# Design review: a minibinder against a cyanobacterial SH3 domain-containing protein

The target was an SH3 domain-containing protein from Cyanophyceae.

Target sequence: MSRFLLSTTLSTAIFILPTLSLAGGANAQFPQPNGRGDYYSIQTPGTTSSHLVWQVVSSELNCRSRPGSNSRVVRKLFKGDVINLVSRPKIRRDAKGLPWLFVAKEGSLEDIKTRCFVRGNAQFIKPIPYSFSDLKLGSVLNT

Starting binder: MKKLSIKEILKIILIIIYNILKIIHIIRAYLAAKFSDDNPFYNKIDEILDYIRGILRYIYRKIYDYLKQ

The two are predicted to dock like this:
């Protein structure tokens, strides 16, 4: 009985703040790298929206204190890590003009507080669809 | 009149947080496309939204873990 009231209320709550742009959980268009793999834009093509969620594709990726391969390594990231652009989510350029992103790994509170720069190149990262699957809401609602 | 158990209340809270996180993401993505990174008001707003996002994900995880124990 309470489960039914909970479901009804939750369905209503879920729809109260409709996702006016939200066809968008499965946006098939992503920022494109140039011919050298560099991401100089984070704009989702055809939208008024920046693409904030990326994933590490290299086995390791150094995350650094400033843009540039000579900057101190703050932490390492690993293949499959989901990273979110934080604070002024814009492309930054190093001294060679190469693009860098200011990110934090999705995860623990310590992860989201640790902010650093990663090289903005397809060798290391890719944009991924916006998804909250790591939160596993469906799994807990079934208990 | 029916009363919700603690676990049912927590599940409602998770759904609310889940949807707030979606809304925060949409807002952050829009503002990042709209404003320059030199805009001090935008920088402050995005800092606040990103902080709230982090806190809400942390709270979500704690409630989730309690429900799954």
């Amino acid at each position: 009985m309470s489960r039914f009231l909970l479901s009804t209320t939750l369905s209503t709550a879920i729809f109260i703040l409709p996702t006016l742009s939200l066809a968008g959980g499965a946006n098939a268009q992503f920022p494109q790298p140039n011919g050298r793999g560099d991401y100089y834009s984070i704009q989702t093509p055809g939208t008024t929206s920046s693409h904030l969620v990326w994933q590490v594709v290299s086995s390791e990726l150094n995350c650094r204190s400033r843009p540039g391969s000579n900057s101190r390594v703050v932490r390492k990231l690993f293949k499959g890590d989901v990273i979110n652009l934080v604070s002024r989510p814009k492309i930054r350029r190093d001294a060679k003009g190469l693009p860098w992103l200011f990110v934090a790994k999705e995860g623990s509170l310590e992860d989201i507080k640790t902010r650093c720069f990663v090289r903005g190149n397809a060798q290391f990262i890719k944009p991924i669809p916006y998804s909250f699957s790591d939160l596993k809401l469906g799994s807990v609602l079934n208990t | 009149m029916k009363k919700l158990s603690i676990k049912e209340i927590l599940k409602i809270i998770l759904i609310i947080i889940y949807n707030i996180l979606k809304i925060i993401h949409i807002i952050r993505a829009y503002l990042a496309a709209k404003f320059s990174d030199d805009n001090p008001f935008y920088n402050k707003i995005d800092e606040i939204l990103d902080y709230i996002r982090g806190i809400l994900r942390y709270i979500y995880r704690k409630i989730y873990d309690y429900l799954k124990q």

All structures and outcomes here are computed predictions, and none was checked by experiment.

## Round 1: p.Ala29Phe/p.Ala32Tyr

The binder bearing p.Ala29Phe/p.Ala32Tyr was predicted to stick to the target about as well as its parent, the starting design. Both helix 1 alanines had only grazed the target. Phe29 now rested against target Ser49, and Tyr32 against target Ser49, Ser50, Leu52 and Arg88. The extra contact with these largely polar loops brought no clear benefit, and the parent was kept.

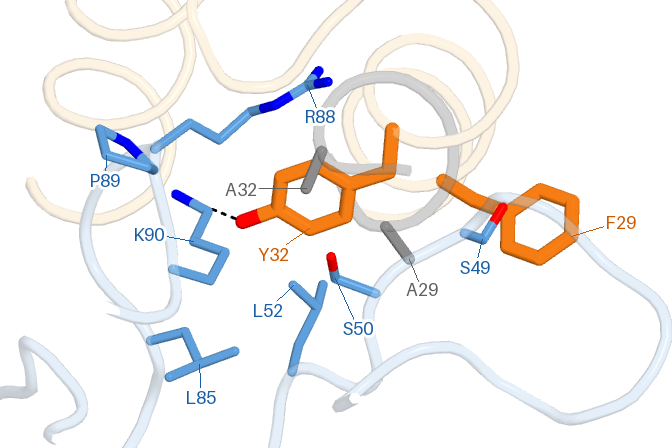
The changes p.Ala29Phe/p.Ala32Tyr near target Ser49, Ser50, Leu52 and Arg88, with old side chains gray, new ones orange and target residues blue. Dashes in these pictures mark polar contacts in a single prediction; the text goes by what most predictions agree on, which may be fewer bonds.

## Round 2: p.Asn43Val/p.Arg53His

Applied to helix 2, p.Asn43Val/p.Arg53His was predicted to be highly beneficial for binding. Val43 lay against target Arg88, as the asparagine had. His53 gave up the arginine's salt bridge to target Glu106 and only brushed target Tyr130. Meanwhile, target Arg88 gained a salt bridge from binder Asp37 and a hydrogen bond to its backbone from binder Asp46. Better seating against that loop may explain the gain, though neither change could be credited alone. This design became the parent.

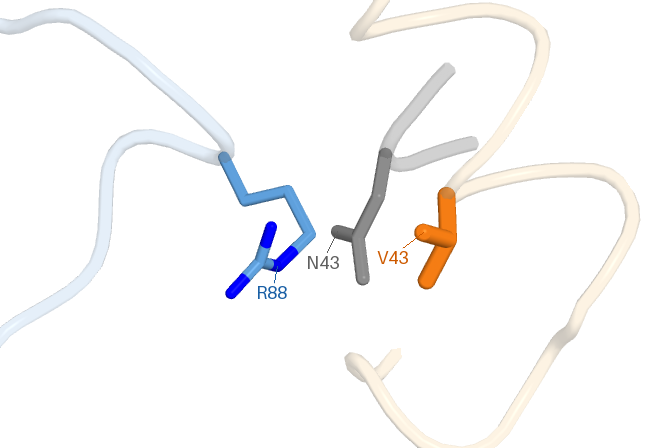
The change p.Asn43Val beside target Arg88.

## Round 3: p.His25Ser/p.Val43Gln

For predicted binding, p.His25Ser/p.Val43Gln was very harmful. In the parent, His25 of helix 1 touched target Leu52 and Tyr130, and Val43 touched target Arg88. The variant could not be placed reliably, so its contacts were unknown. Serine was probably too short to replace the histidine ring, but Gln43 may have contributed. Neither change was kept.

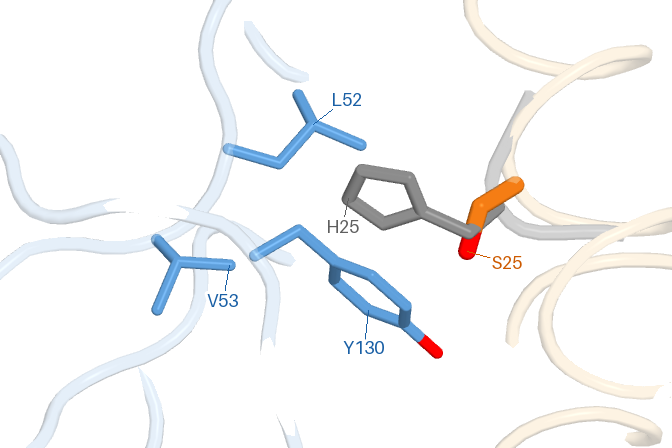
The change p.His25Ser, overlaid on the parent's pose, with target Leu52, Val53 and Tyr130.

## Round 4: p.Tyr30Ser/p.Phe35Gln

If tested, p.Tyr30Ser/p.Phe35Gln was expected to come out far behind the parent. Tyr30 of helix 1 had leaned on target Thr48, whereas Ser30 scarcely reached target Ser49. In the binder's loop, position 35 lost its backbone hydrogen bond to target Lys90. Binder Ala29, Ala32 and Ala33 also lost contacts, suggesting that one or both rings helped position this end of the helix. The parent stayed.

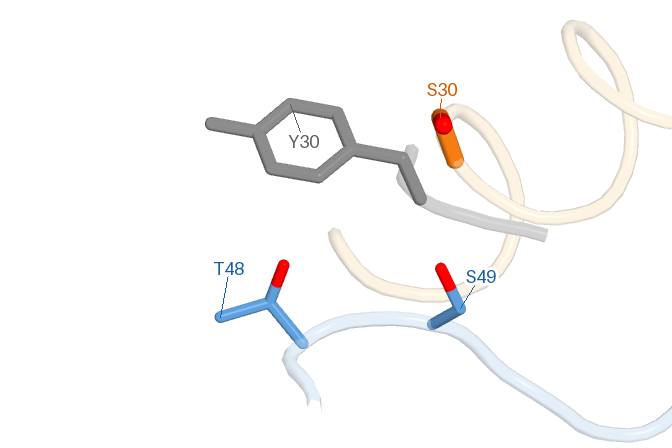
The change p.Tyr30Ser near target Thr48 and Ser49.

## Round 5: p.His25Tyr/p.Ala32Glu

With p.His25Tyr/p.Ala32Glu in helix 1, the binder was predicted to hold the target far more weakly than the parent did. No dependable binding mode emerged. Tyrosine may have fitted poorly where His25 met target Leu52 and Tyr130. Ala32 had contacted target Pro89 and Lys90; since it accepted tyrosine in round 1, on an earlier parent, glutamate's charge was a likelier problem than its size. Both changes were dropped.

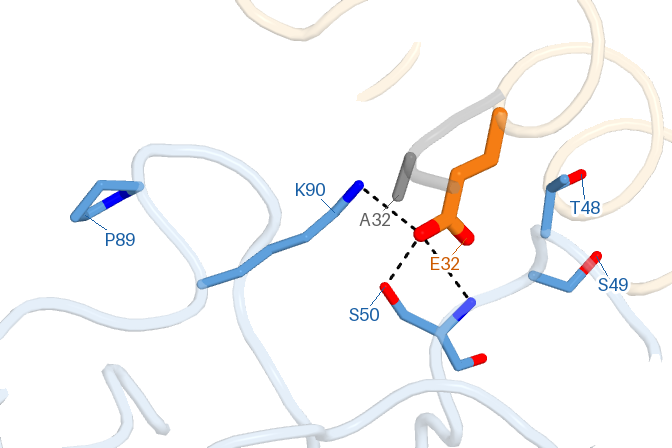
The change p.Ala32Glu with target Ser49, Ser50, Pro89 and Lys90.

## Round 6: p.Arg28Tyr/p.Asp65Ala

On this parent, p.Arg28Tyr/p.Asp65Ala was predicted to be severely detrimental to binding and was discarded. Arg28 of helix 1 had lain against target Leu52, while Asp65 of helix 2 had no consistent partner. The variant's placement was uncertain. Replacing a flexible, charged interface residue with a rigid ring seemed the likelier cause, although an indirect effect of Ala65 remained possible.

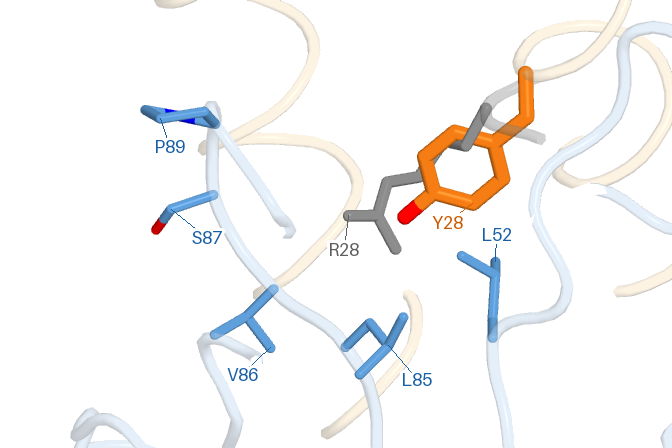
The change p.Arg28Tyr among target Leu52, Leu85, Val86 and Pro89.

## Round 7: p.Tyr18Arg/p.Tyr58Arg

For modelled binding, p.Tyr18Arg/p.Tyr58Arg was very damaging. Tyr18 of helix 1 had covered target Phe132 and Leu137, and Tyr58 of helix 2 had covered target Leu109. The variant gave no trustworthy complex, plausibly because charged groups are costly to bury against such hydrophobic partners. Both tyrosines stayed.

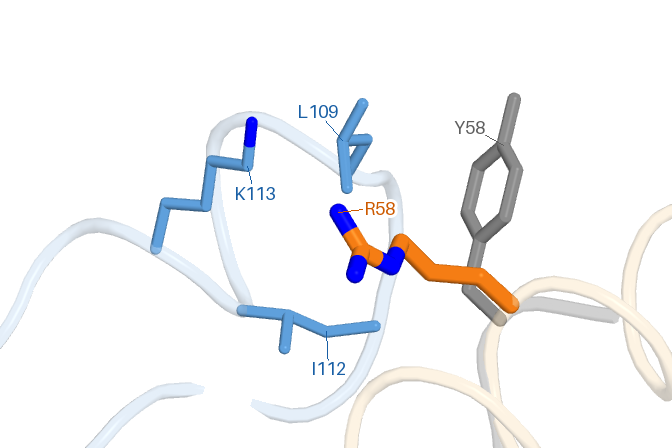
The change p.Tyr58Arg, overlaid on the parent's pose, with target Leu109, Ile112 and Lys113.

## Round 8: p.Phe35Thr/p.Arg61Lys

In a test, p.Phe35Thr/p.Arg61Lys would be expected to trail the parent by a wide margin. Loop residue Phe35 had bonded through its backbone to target Lys90, and Arg61 of helix 2 had touched target Gly107 and Leu135. Neither replacement held a lasting contact, and the binder shifted on the target. Lysine preserved the charge but not the packing, although the loop change could have caused the shift. The parent was retained.

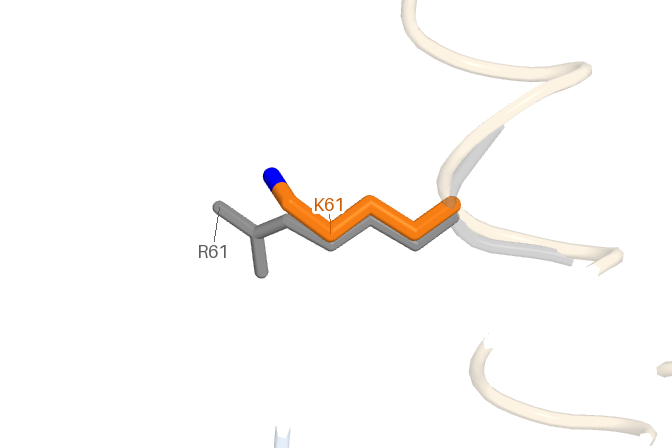
The change p.Arg61Lys, with the parent laid onto the variant's pose and no target residue near enough to draw.

## Round 9: p.Phe35Ile/p.Lys68Asn

The binder carrying p.Phe35Ile/p.Lys68Asn was predicted to stick far worse than the parent and was set aside. Ile35 lost the loop's hydrogen bond to target Lys90. At the end of helix 2, Lys68 had rested on target Val140, while the shorter Asn68 only skimmed target Ser139. Binder Leu14 and Ile15 also left target Leu137. Hydrophobicity alone may not have sufficed at position 35.

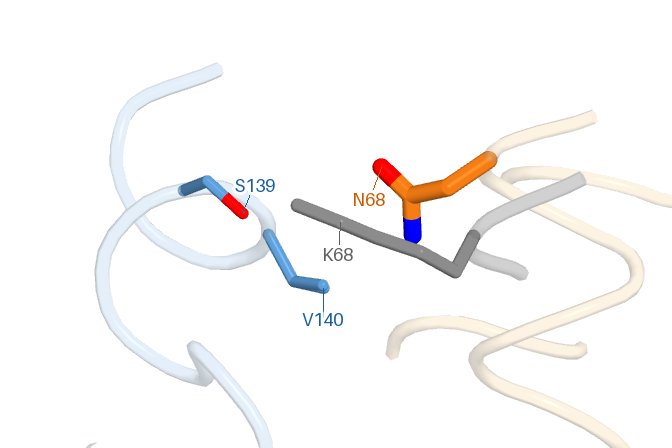
The change p.Lys68Asn beside target Ser139 and Val140.

## Round 10: p.Leu21Ala/p.Tyr64Arg

Applied to the parent, p.Leu21Ala/p.Tyr64Arg was predicted to be detrimental to binding. Ala21 in helix 1 still touched target Phe132, as the leucine had. Tyr64 in helix 2 had nestled against target Leu135, Lys136 and Val140, hydrogen bonding to the target's Lys136 backbone and Ser139. Arg64 kept only the Val140 contact, so loss of the tyrosine was the more evident explanation. Neither change was carried forward.

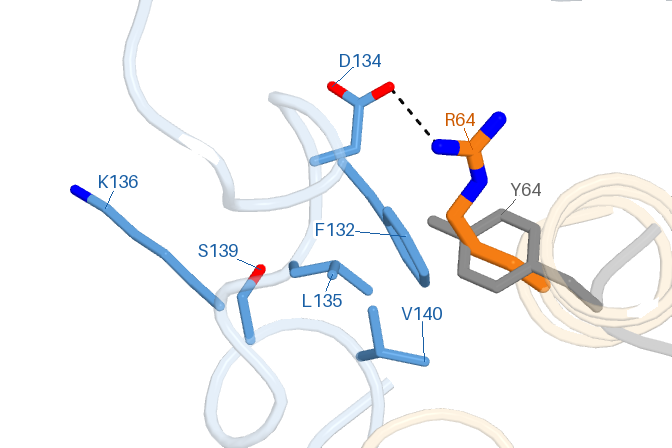
The change p.Tyr64Arg with target Leu135, Lys136, Ser139 and Val140.

## Round 11: p.Ala29Phe/p.Phe35Tyr

For computed binding, p.Ala29Phe/p.Phe35Tyr was very harmful. Ala29 had touched target Leu52 and shared a backbone hydrogen bond with target Ser50, while the Phe35 backbone had bonded to target Lys90. The variant found no reliable position. Phe29 had been tolerated in round 1, so either the hydroxyl added at position 35 was responsible or this parent left less room at 29. The parent stood.

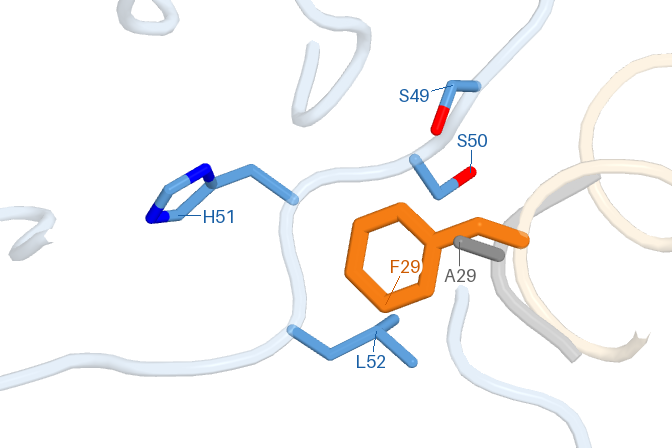
The change p.Ala29Phe, overlaid on the parent's pose, with target Ser49, Ser50, His51 and Leu52.

## Round 12: p.Arg28Leu/p.Ala33Asn

If tested, p.Arg28Leu/p.Ala33Asn was expected to fall far short of the parent. In helix 1, Arg28 had met target Leu52, and Ala33 had sat against target Thr48, Ser49 and Ser50, with a backbone hydrogen bond to the last. The new complex was too uncertain to interpret. Asparagine may have crowded that loop, or leucine may have lacked arginine's reach and polar tip. Both changes were dropped.

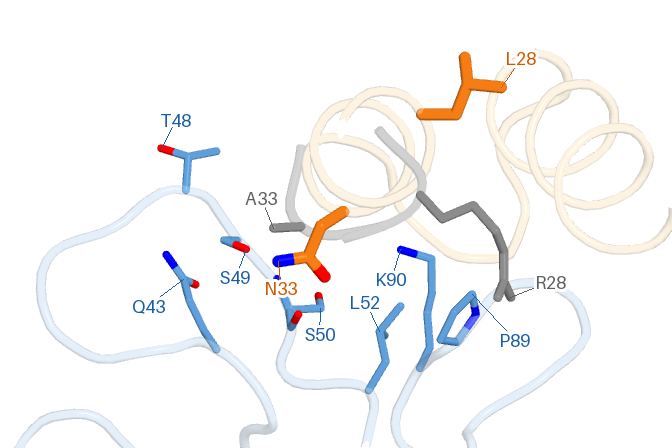
The changes p.Arg28Leu/p.Ala33Asn, overlaid on the parent's pose, with target Thr48, Ser49, Ser50 and Leu52.

## Round 13: p.Arg61Tyr/p.Tyr64Asp

The binder bearing p.Arg61Tyr/p.Tyr64Asp in helix 2 was predicted to stick less well than the parent. Tyr61 kept the contact with target Gly107 and traded target Leu135 for a hydrogen bond to target Glu106. Asp64 lost the tyrosine's packing and hydrogen bonds, merely grazing target Val140. As in round 10, a charged side chain seemed a poor substitute for that ring. The parent was kept.

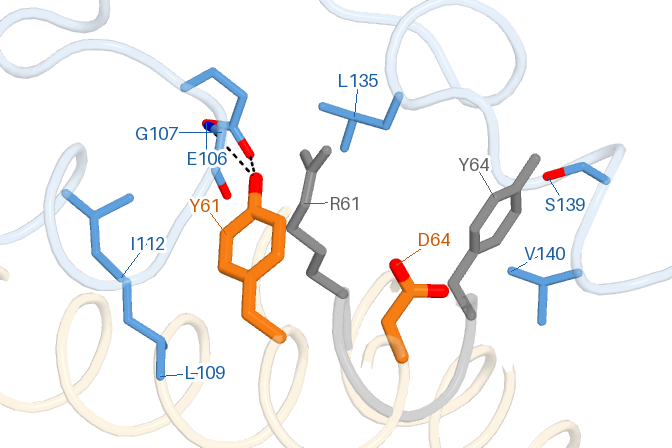
The changes p.Arg61Tyr/p.Tyr64Asp with target Glu106, Gly107, Leu135 and Val140.

## Round 14: p.Lys34Tyr/p.Asp46Tyr

Applied to this binder, p.Lys34Tyr/p.Asp46Tyr was predicted to be beneficial for binding. Position 34 in helix 1 only brushed target Thr48, before and after. In helix 2, Asp46 had engaged target Arg88; Tyr46 instead lay along target Val86, Ser87 and Pro89 and hydrogen bonded to the backbone of target Leu85.

Binder Tyr30, Asp50 and Tyr51 gained contacts, while Ala29, Ala32 and Ala33 lost some. Tyr46, whose ring can cover nonpolar surface while its hydroxyl bonds to backbone, was the likelier contributor, but it was not tried alone. This design became the parent.

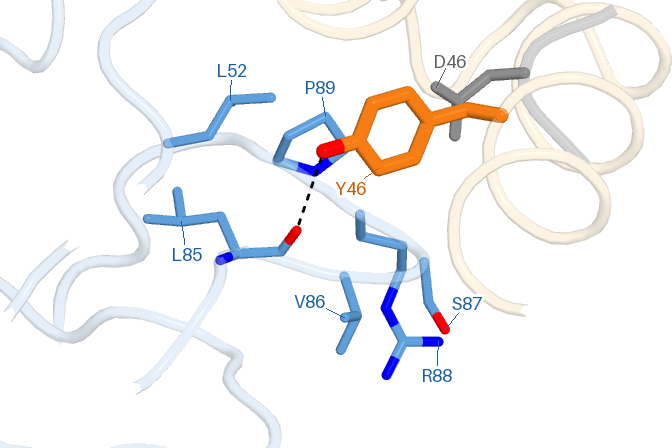
The change p.Asp46Tyr along target Leu85, Val86, Ser87, Arg88 and Pro89.

## Round 15: p.Asp50Tyr/p.Tyr60Arg

For predicted binding, p.Asp50Tyr/p.Tyr60Arg in helix 2 was very harmful. Tyr50 reached target Ile112 but gave up the aspartate's salt bridge to target Arg115 and hydrogen bond to the target's Ser87 backbone. Arg60 gained a salt bridge to target Asp134 and bonded to the backbone of target Phe132, but lost the tyrosine's packing against that residue. The new contacts apparently did not repay those lost, and the parent stayed.

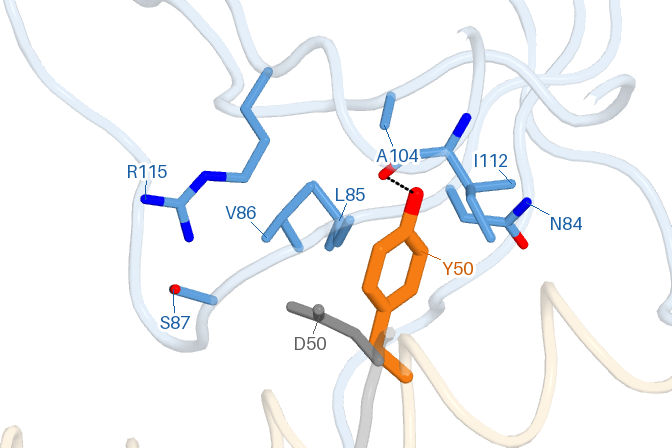
The change p.Asp50Tyr with target Val86, Ser87, Ile112 and Arg115.

## Round 16: p.His25Ile/p.Tyr64Leu

In a test, p.His25Ile/p.Tyr64Leu would be expected to finish far behind the parent. His25 had contacted target Leu52 and Tyr130, and Tyr64 had engaged the target between Leu135 and Val140. No convincing arrangement was found for the variant. Both replacements lacked a flat ring and side-chain hydrogen bonding, suggesting that hydrophobic bulk was insufficient at one or both sites. Neither was kept.

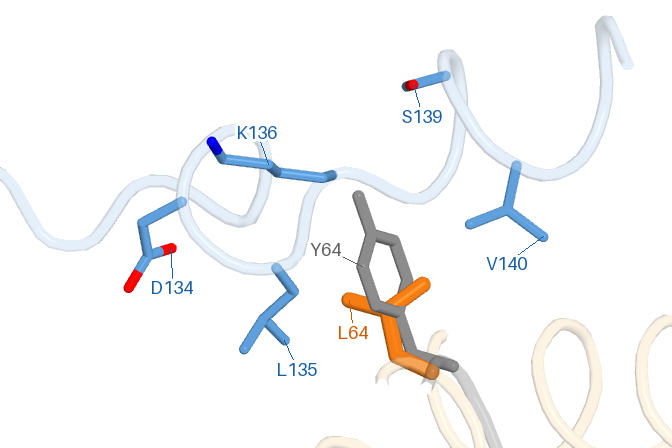
The change p.Tyr64Leu with target Leu135, Lys136, Ser139 and Val140.

## Round 17: p.Tyr46Asp/p.Arg57Tyr

With p.Tyr46Asp/p.Arg57Tyr in helix 2, the binder was predicted to hold the target far less well than the parent did. The restored Asp46 hardly reached target Ser87 and Pro89. Tyr57 lay against target Glu106 and Leu135, without the arginine's salt bridge to Glu106 or hydrogen bond to the target's Ser131 backbone. Binder Asp50 and Tyr51 also lost contacts. Either change could have loosened the middle of the helix from the target, and both were discarded.

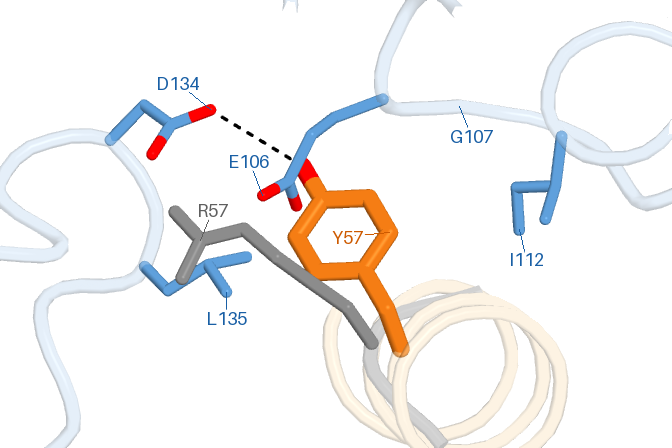
The change p.Arg57Tyr, with the parent laid onto the variant's pose, near target Glu106, Asp134 and Leu135.

## Round 18: p.Tyr18His/p.Arg57Tyr

On this parent, p.Tyr18His/p.Arg57Tyr was predicted to be strongly detrimental to binding. His18 in helix 1 kept the contact with target Leu137 but lost target Phe132. Tyr57 touched target Phe132 and hydrogen bonded to target Glu106, but could not pair with its charge. A second large loss involving Tyr57 suggested that the arginine mattered, though the smaller, more polar His18 may have shared responsibility. The parent was retained.

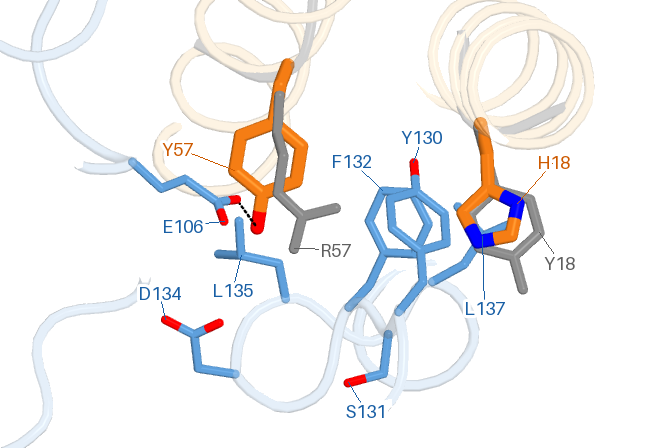
The changes p.Tyr18His/p.Arg57Tyr with target Glu106, Ser131, Phe132 and Leu137.

## Round 19: p.Ala29Met/p.Asp50Gln

For modelled binding, p.Ala29Met/p.Asp50Gln was very damaging. Met29 in helix 1 lost the backbone hydrogen bond with target Ser50 and only skimmed target Ser49 and Leu52. Gln50 in helix 2 still touched target Val86 but lost the bonds to target Ser87 and Arg115. As in round 15, removing the negative charge was a plausible cause, though not an isolated one. Neither change was adopted.

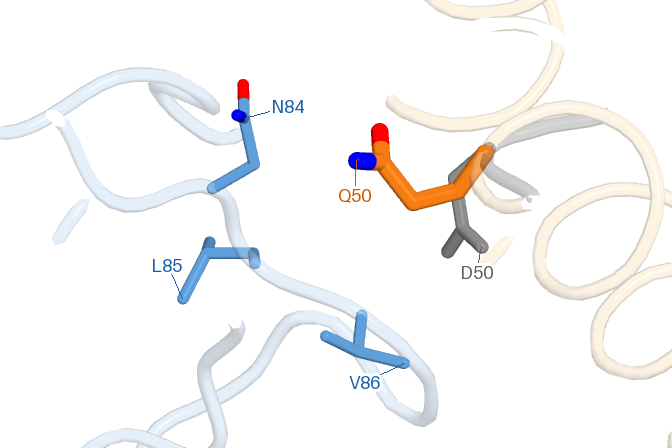
The change p.Asp50Gln, with the parent laid onto the variant's pose, near target Asn84, Leu85 and Val86.

## Final design: p.Lys34Tyr/p.Asn43Val/p.Asp46Tyr/p.Arg53His

The best design came from round 14 and included the changes of round 2. It was predicted to bind far better than the starting design, with a confidently modelled interface.

Final binder: MKKLSIKEILKIILIIIYNILKIIHIIRAYLAAYFSDDNPFYVKIYEILDYIHGILRYIYRKIYDYLKQ

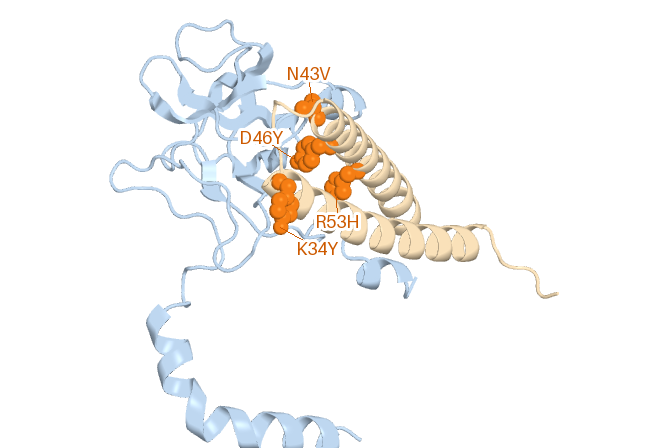
The final complex, target pale blue and binder pale orange, with the side chains of p.Lys34Tyr/p.Asn43Val/p.Asp46Tyr/p.Arg53His as orange spheres.

## What this target wants from a binder

Every round paired two changes, so preferences at single positions are inferences.

The predictions favored hydrophobic and aromatic cover for the target's Phe132, Leu135, Leu137, Val140 and Leu141. Binder Leu14, Ile15, Tyr18, Leu21, Tyr60, Tyr64 and Leu67 supplied much of it, with Tyr60 and Tyr64 adding hydrogen bonds. Rings able to hydrogen bond also suited other sites: Tyr46 along target Leu85 to Pro89, His25 against target Leu52 and Tyr130, and His53, which in the final design bonded to target Tyr130.

Along helix 2, the predictions favored matched charges: Asp50 opposite target Arg115, Arg57 opposite target Glu106, and Arg61 between target Glu106 and Asp134. Toward the binder's loop, they favored keeping Arg28, Tyr30 and the small Ala29 and Ala33 against target Thr48 to Leu52, with Phe35 beside target Arg88 and Pro89.

The predictions argued against putting charged residues in place of binder Tyr18, Tyr58, Tyr60 or Tyr64, and against neutralizing Asp50 or Arg57. Every variant that replaced binder His25, Arg28, Phe35 or Tyr64 was predicted to bind worse, even with a replacement as similar as tyrosine for Phe35. Aromatic bulk at binder positions 29 and 32 added contact without improving predicted binding.